The target is a DUF6036 domain-containing protein from Acidobacteriota.

Target sequence: MIDIVEELKVLLSQLDERQIDYALCGGLALAIYDRARATADIDLLILAESLPEVIEIAKSSGYTIRGLDMSFSNGVIEIRRVSKIDQKTRIVLSLDMLLVTPQIQEIWDSRVQADWEGGKLSVVSRQGLIALKMLSGRPQDLADISALAEDIDDAAH

Starting binder sequence: PSKRMTRRALATGKIFLAYWDKTNGKGLTPQQKEWFRTAYQMMKENGVKDEEVLKRFREILKLL

Predicted complex (target, then binder):
């Protein structure tokens, strides 16, 4: 069985060792905010200049399959994907690296530290996660936005 | 509708209003336009009474 938490722990440990800034986003960030749903993807917001080194770190964990570059929302959302196939389960695991673009700079700047099973990590804020979902505009994102909105105190964010 | 569902619907609506204000209503994708319609319907179905928020949504929906 694939342990996505262990996969994340190994990747983040290597990023920390090399002092590479990141912010967890996507489905695993929902888990940090107690809105977990099943996911086989790790999603990291990174600076574009960090991409080559993050790709090399991912290769050391077996993420050797380079996916097609993805661009959405007129270049506001830029994703670079690397993947591996778990030989026992044949499940595809993907690391999606969302690049900081000018339109998401505020989301990057508002990233926070959070506690999780593996210690501490950098994650987009609740409002940052909502903002990313607003920008991506996928049908399933409305449910995530609604759940995160319930968690946010109108006065405290 | 439960108090929880009313609160969730209102909070969702306020997030969409903040997004509208930030973008001045420009550049909305068809999916985002549908989200505004859905968020408004969710507020009505869940008993939201905040007339300032509801009025703002009605004005927005006329522009979509």

All structures here are predicted, and every verdict on binding is computed from them rather than measured.

## Variant 1: R8K, A11M

In the binder's first helix, R8 forms a salt bridge with target E150, packs against target S146 and lies near the like charge of target R35. Binder A11 rests on target A149. Together, R8K and A11M are predicted to be deleterious, and no reliable pose emerges. Lysine keeps the charge but lacks arginine's broad hydrogen-bonding group, while methionine may crowd A149.

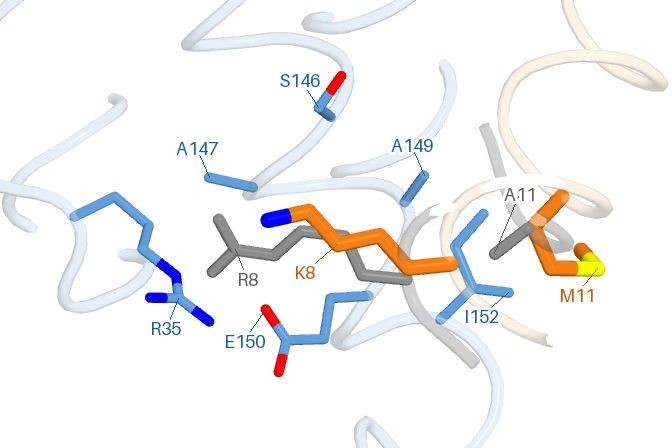
R8K and A11M near target S146, A149 and E150, with old side chains gray, new ones orange and target residues blue. In every panel, a dashed line is a polar contact in that particular model; only those that persist from model to model count as bonds in the text.

## Variant 2: R4S, K22Q

These mutations neutralize both ends of helix 1, where R4 pairs with target E150 and K22 with target E106. The variant is predicted to bind more weakly than its parent, still the starting design. Its placement is uncertain, plausibly because two salt bridges disappear at once.

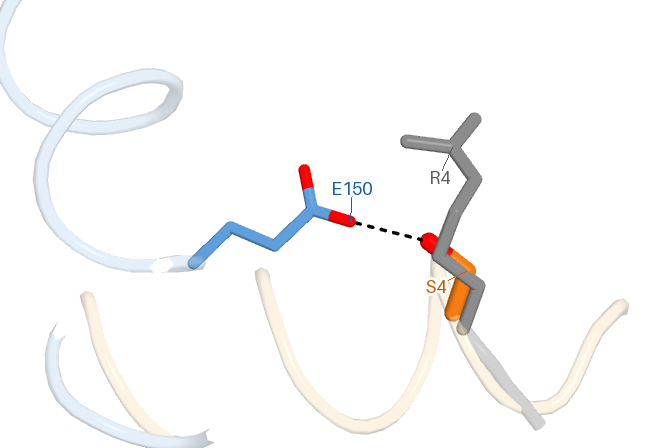
R4S beside target E150.

## Variant 3: I15V, W35Y

Binder I15 packs against target I130 and A149. In helix 2, W35 spreads over target K133, M134, G137, D141, L142 and I145. Shrinking both side chains is computed to be favorable, and this variant becomes the parent.

V15 keeps both partners. Y35 gives up K133 and D141 but packs against target R138 and hydrogen-bonds to its backbone, while binder A11 now also reaches target D153. Tyrosine probably suits a site where nonpolar side chains border an exposed loop backbone, although valine's share of the gain is unknown.

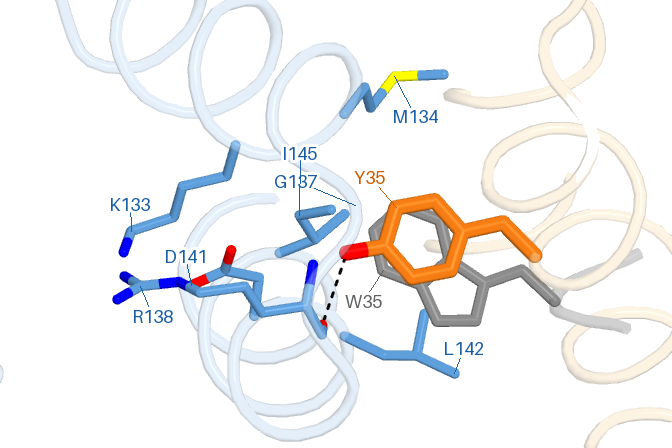
W35Y among target K133, M134, G137, R138, D141, L142 and I145.

## Variant 4: R4E, R8H, Q32T

Binder R4 and R8 both bridge to target E150, whereas Q32 only grazes target M134 and L135. Replacing all three is expected to hurt badly. The complex cannot be modelled with confidence. Glutamate would likely repel E150, and histidine is short and mostly uncharged.

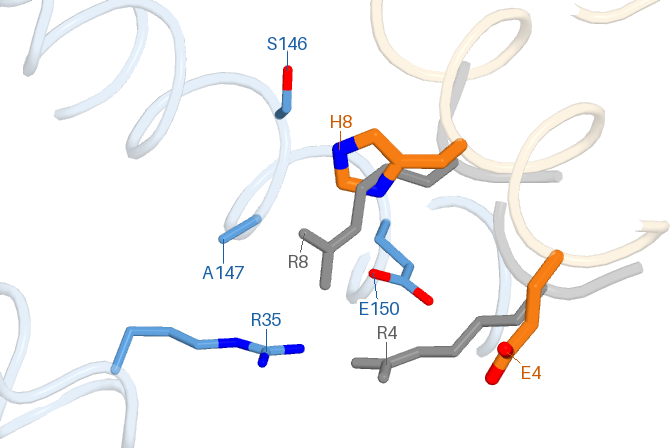
R8H and R4E near target R35, S146 and E150.

## Variant 5: R8Q, A11Y

In the parent, R8 lies along target S146, A147 and E150, and A11 sits against target A149 and D153. This pair of mutations is computed to be strongly unfavorable, leaving no dependable pose. Glutamine cannot form a salt bridge, and a tyrosine ring may not fit where a methyl group sat.

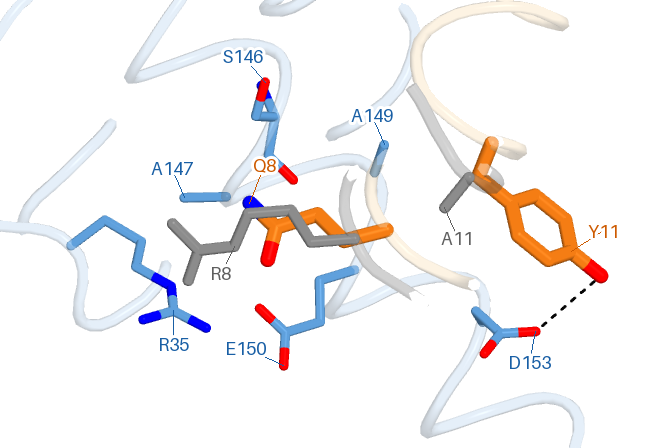
R8Q and A11Y near target S146, A149, E150 and D153.

## Variant 6: A11V, K22M

A11V adds a little bulk against target A149 and D153, and K22M removes the charge facing target E106. The variant is predicted to bind far more weakly, with no trustworthy placement. Even valine, branched and less suited to helices, may be too much at position 11, but the missing salt bridge could equally be responsible.

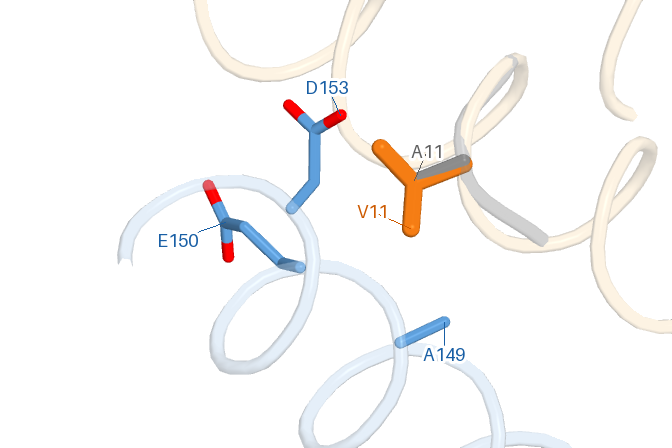
A11V near target A149, E150 and D153, with the variant laid onto the parent's pose.

## Variant 7: R7W, R8E, V15T

Binder R7 and R8 form salt bridges with target D154 and E150 respectively, and V15 contacts target I130 and A149. The three mutations are expected to hurt. The binder adopts another pose, in which W7 and E8 have no consistent partners and T15 merely brushes target I65 and G67. Reversing a charge opposite acidic residues probably disfavors the original site.

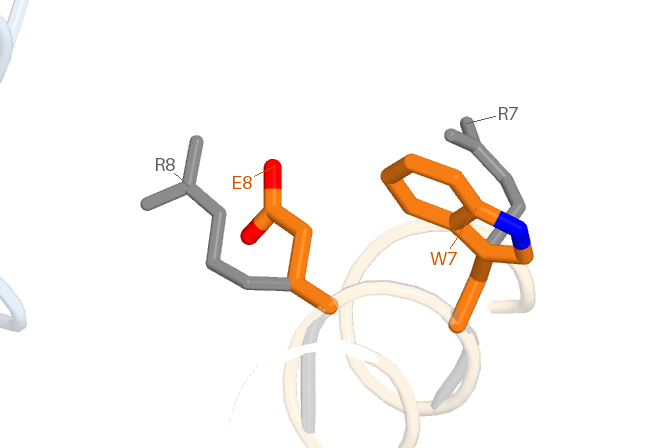
R8E and R7W, with the parent laid onto the new pose and no target residue close enough to draw.

## Variant 8: R8W, Y35R, T38I

Here the mutations replace R8, a partner of target E150; Y35, which lies between target M134, R138 and L142; and T38, which touches target L142. The combination is predicted to be highly deleterious and yields no convincing pose. It removes a salt bridge and puts a charge on a largely nonpolar patch, so little can be learned about isoleucine at 38.

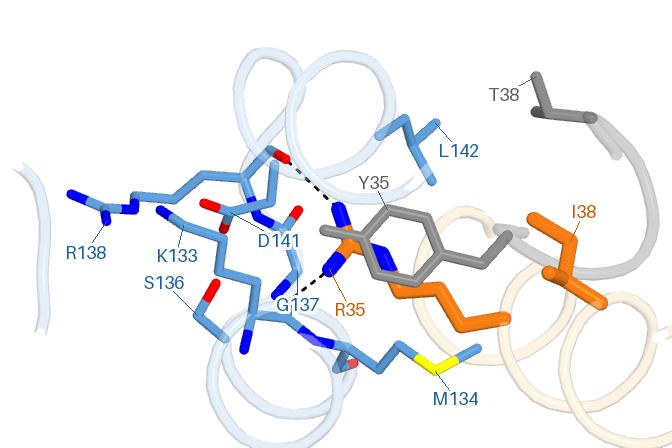
Y35R and T38I near target M134, G137, R138 and L142.

## Variant 9: T29S, Q31N, T38R

T29, in a binder loop, skims target S73. In helix 2, Q31 packs against target G137 and T38 against target L142. This variant is predicted to bind more tightly and takes over as the parent.

S29 makes no lasting contact, but N31 hydrogen-bonds to the backbone of G137. R38 keeps the L142 contact and adds a hydrogen bond to the backbone of target P139. The gain plausibly comes from engaging this stretch of backbone, with a short amide nearby and a long arginine from farther away.

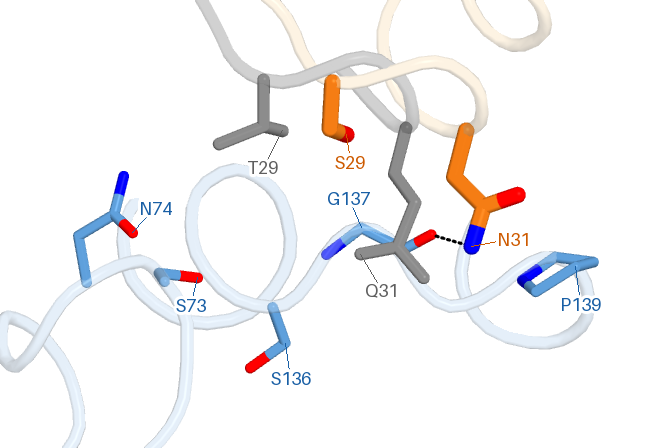
Q31N and T29S near target S73, G137 and P139.

## Variant 10: A11H, T12E, Y35Q

Binder A11 meets target A149 and D153, T12 hydrogen-bonds to target S146, and Y35 covers the patch around target M134 and L142. Mutating all three is computed to be very unfavorable.

The pose changes. H11 hardly reaches A149, E12 grazes target R81, and Q35 hydrogen-bonds to target G67 and D69. These new bonds apparently do not make up for losing the aromatic ring and the original fit of helix 1.

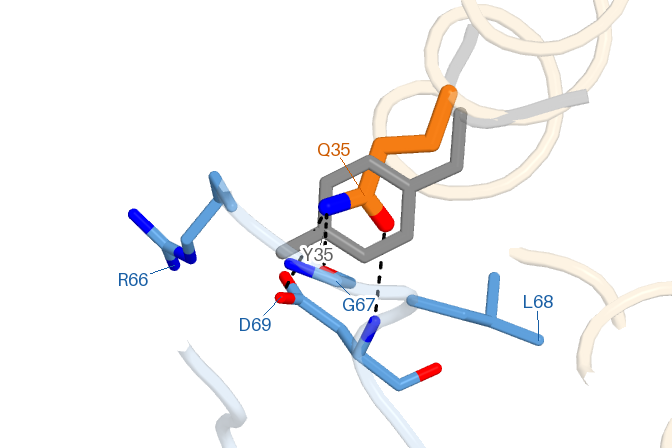
Y35Q near target G67, L68 and D69, with the parent laid onto the new pose.

## Variant 11: Q32M, M42Y

In helix 2, Q32 hydrogen-bonds to the backbone of target M134, and M42 packs against target L142 and S146. A large loss is expected: these two mutations hurt.

M32 touches M134 without the hydrogen bond, and Y42 retains only S146. Although binder V15 gains contact with M134, T12 loses its bond to S146, and Y35 loses M134 and target I145. The rigid tyrosine at 42 may wedge the surfaces apart, disturbing positions that were never mutated.

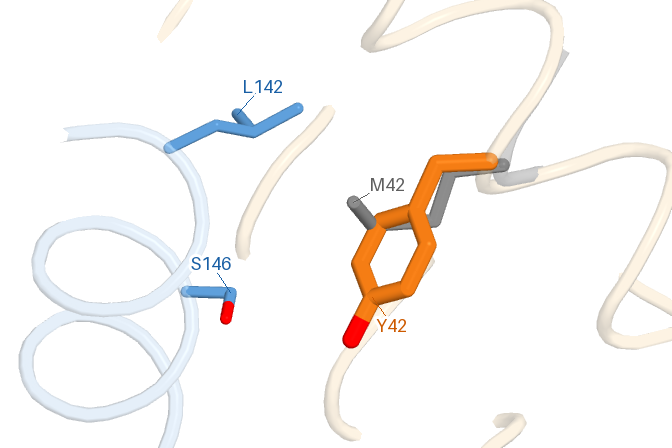
M42Y beside target L142 and S146.

## Variant 12: R4Q, R7H, R8A

All three arginines form salt bridges in the parent, R4 and R8 with target E150, and R7 with target D153 and D154. Without them, the binder is predicted to bind much more weakly, and its position is unresolved. The acidic end of the target helix seems to need positive partners.

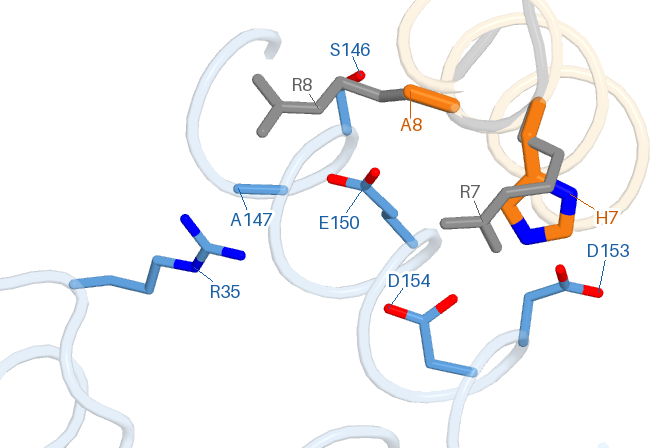
R8A and R7H near target E150, D153 and D154, with the variant laid onto the parent's pose.

## Variant 13: F16L, Y19R

Binder F16 packs against target M134, L142 and I145, and Y19 also touches M134. Exchanging both rings is predicted to be neutral, so neither mutation is kept from this variant.

L16 and R19 each contact only M134. Elsewhere, binder N31 stops packing against target G137, and binder M42 against L142. Aromatic rings appear dispensable here, perhaps because aliphatic carbons can also cover methionine.

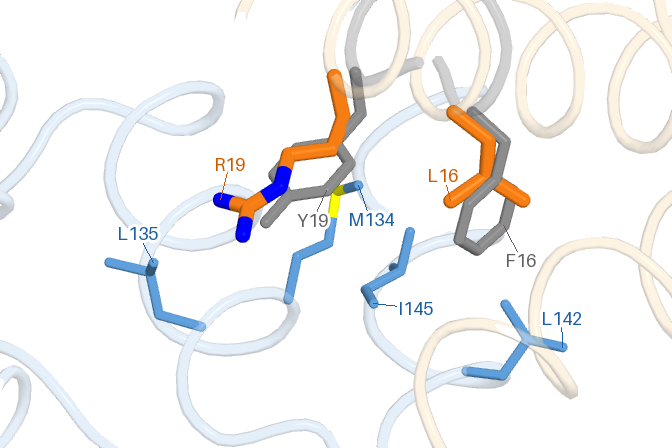
F16L and Y19R near target M134, L142 and I145.

## Variant 14: R7E, R8Q

These mutations reverse the charge of R7, paired with target D153 and D154, and neutralize R8, paired with target E150. The result is computed to be sharply unfavorable, with no credible pose. Binder R4 evidently cannot compensate, and E7 probably adds repulsion.

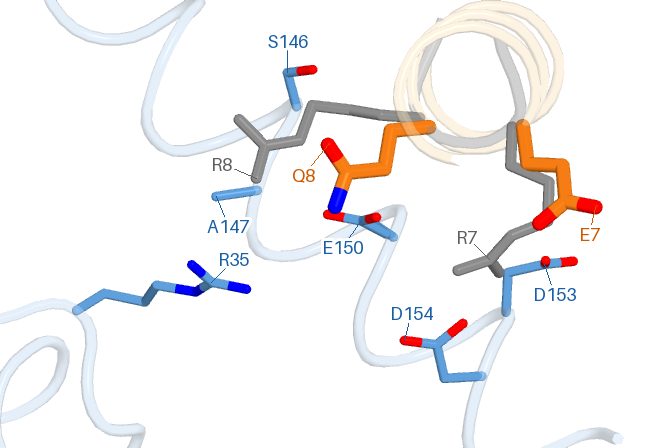
R8Q and R7E near target E150, D153 and D154, with the variant laid onto the parent's pose.

## Variant 15: V15W, K22R, R38Y

Binder V15 nestles against target I130 and A149, K22 pairs with target E106, and R38 bonds to the backbone of target P139. Changing them together is expected to hurt severely, and no clear binding mode is found. K22R preserves charge, so the likelier causes are tryptophan's bulk and the loss of arginine's hydrogen bond at 38.

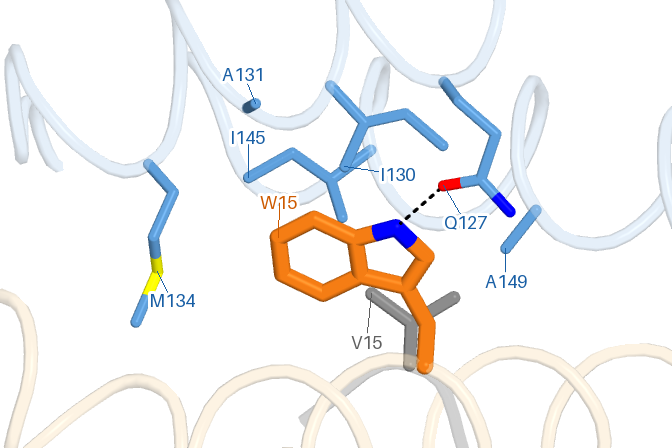
V15W among target I130, M134, I145 and A149.

## Variant 16: G13A, F16L

G13, in helix 1, has no persistent target contact, while F16 touches target M134, L142 and I145. This pair is predicted to be beneficial, and both mutations pass into the new parent.

A13 likewise makes no steady contact, and L16 keeps only M134. The same packing by binder N31 and M42 is lost as in variant 13, so contacts do not explain the gain. Alanine may stabilize the helix better than glycine, but neither mutation is tested alone.

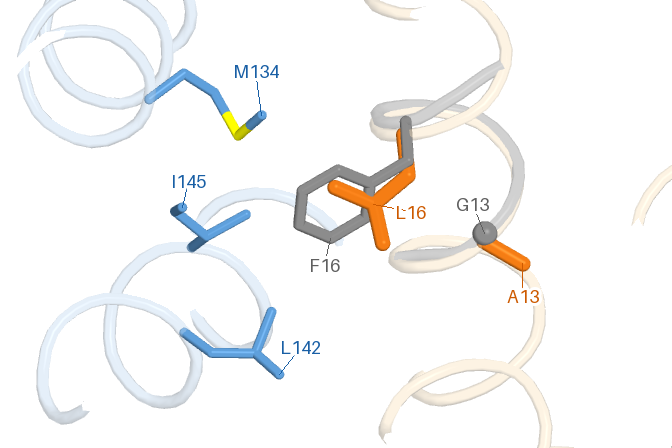
F16L and G13A, shown with target M134, L142 and I145.

## Variant 17: V15L, N31Q

Each mutation adds one carbon. V15 packs against target I130 and A149, while N31 bonds to the backbone of target G137 and touches target P139. The variant is predicted to bind far more weakly.

L15 keeps both contacts, but Q31 only packs against P139, and binder R38 also loses its hydrogen bond to P139. Losing two backbone bonds is a likely cause, though leucine's different shape may contribute.

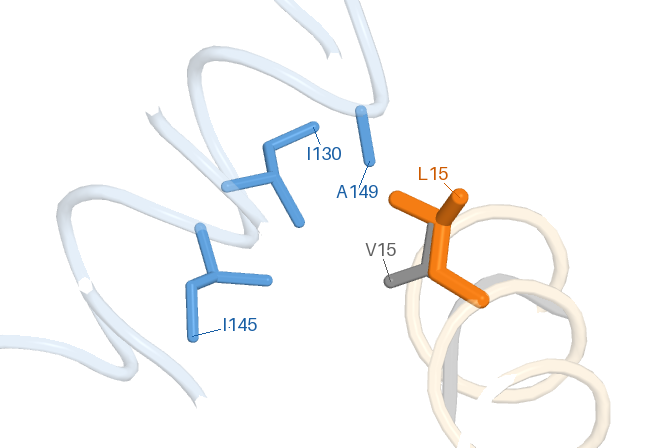
V15L beside target I130, I145 and A149.

## Variant 18: R8I, L16Q

Binder R8 bridges to target E150 and packs along target S146 and A147, and L16 leans on target M134. The two mutations are predicted to be strongly deleterious, and the pose becomes unreliable. Both look like mismatches, with a hydrocarbon facing an acid and a polar amide facing methionine.

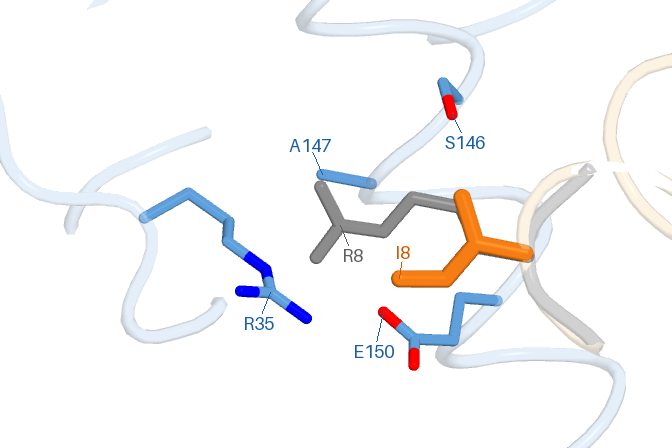
R8I near target S146, A147 and E150, with the variant laid onto the parent's pose.

## Variant 19: R7Q, T12I

In the parent, R7 pairs with target D154 and T12 hydrogen-bonds to target S146. Replacing them is expected to hurt greatly, and no well-defined complex results. Glutamine lacks the charge and isoleucine the hydroxyl, so either loss could matter.

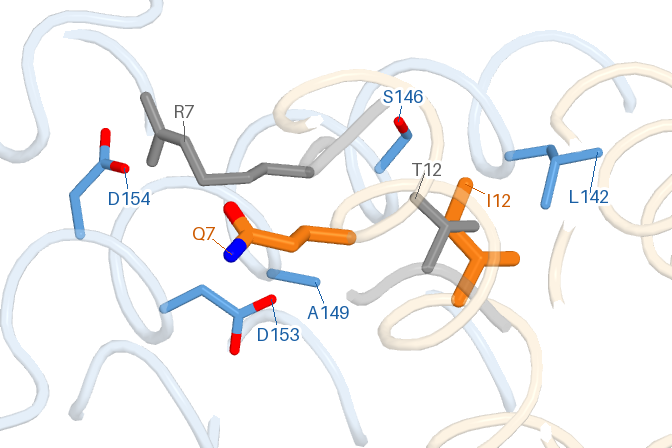
T12I and R7Q near target S146, D153 and D154.

## The final design

The best design is variant 16, which carries G13A, I15V, F16L, T29S, Q31N, W35Y and T38R. It has a confidently modelled interface and is predicted to bind far more tightly than the starting design.

Final binder sequence: PSKRMTRRALATAKVLLAYWDKTNGKGLSPNQKEYFRRAYQMMKENGVKDEEVLKRFREILKLL

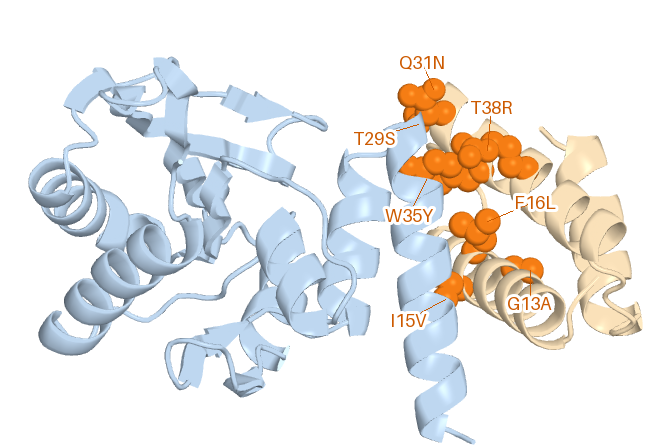
The final complex, with the target pale blue, the binder pale orange and side chains that differ from the start as orange spheres.

Because the mutations come in groups, preferences at single positions remain inferences. Along helix 1, the predictions favor arginines at 4, 7 and 8 facing target E150 and D154, and lysine at 22 facing target E106. Between them, they favor alanine at 11 against target A149, threonine at 12 for target S146, valine at 15 against target I130 and leucine at 16 against target M134. Position 19 appears more tolerant, and alanine at 13 may support the helix.

In helix 2, the predictions favor tyrosine at 35, covering target M134, L142 and I145 while bonding to the backbone of target R138. Around it, they favor N31, Q32 and R38, which bond to the target backbone at G137, M134 and P139 respectively. They disfavor neutral or acidic replacements for the helix 1 arginines, extra bulk at 11, 15 or 42, and changes that sacrifice these backbone hydrogen bonds.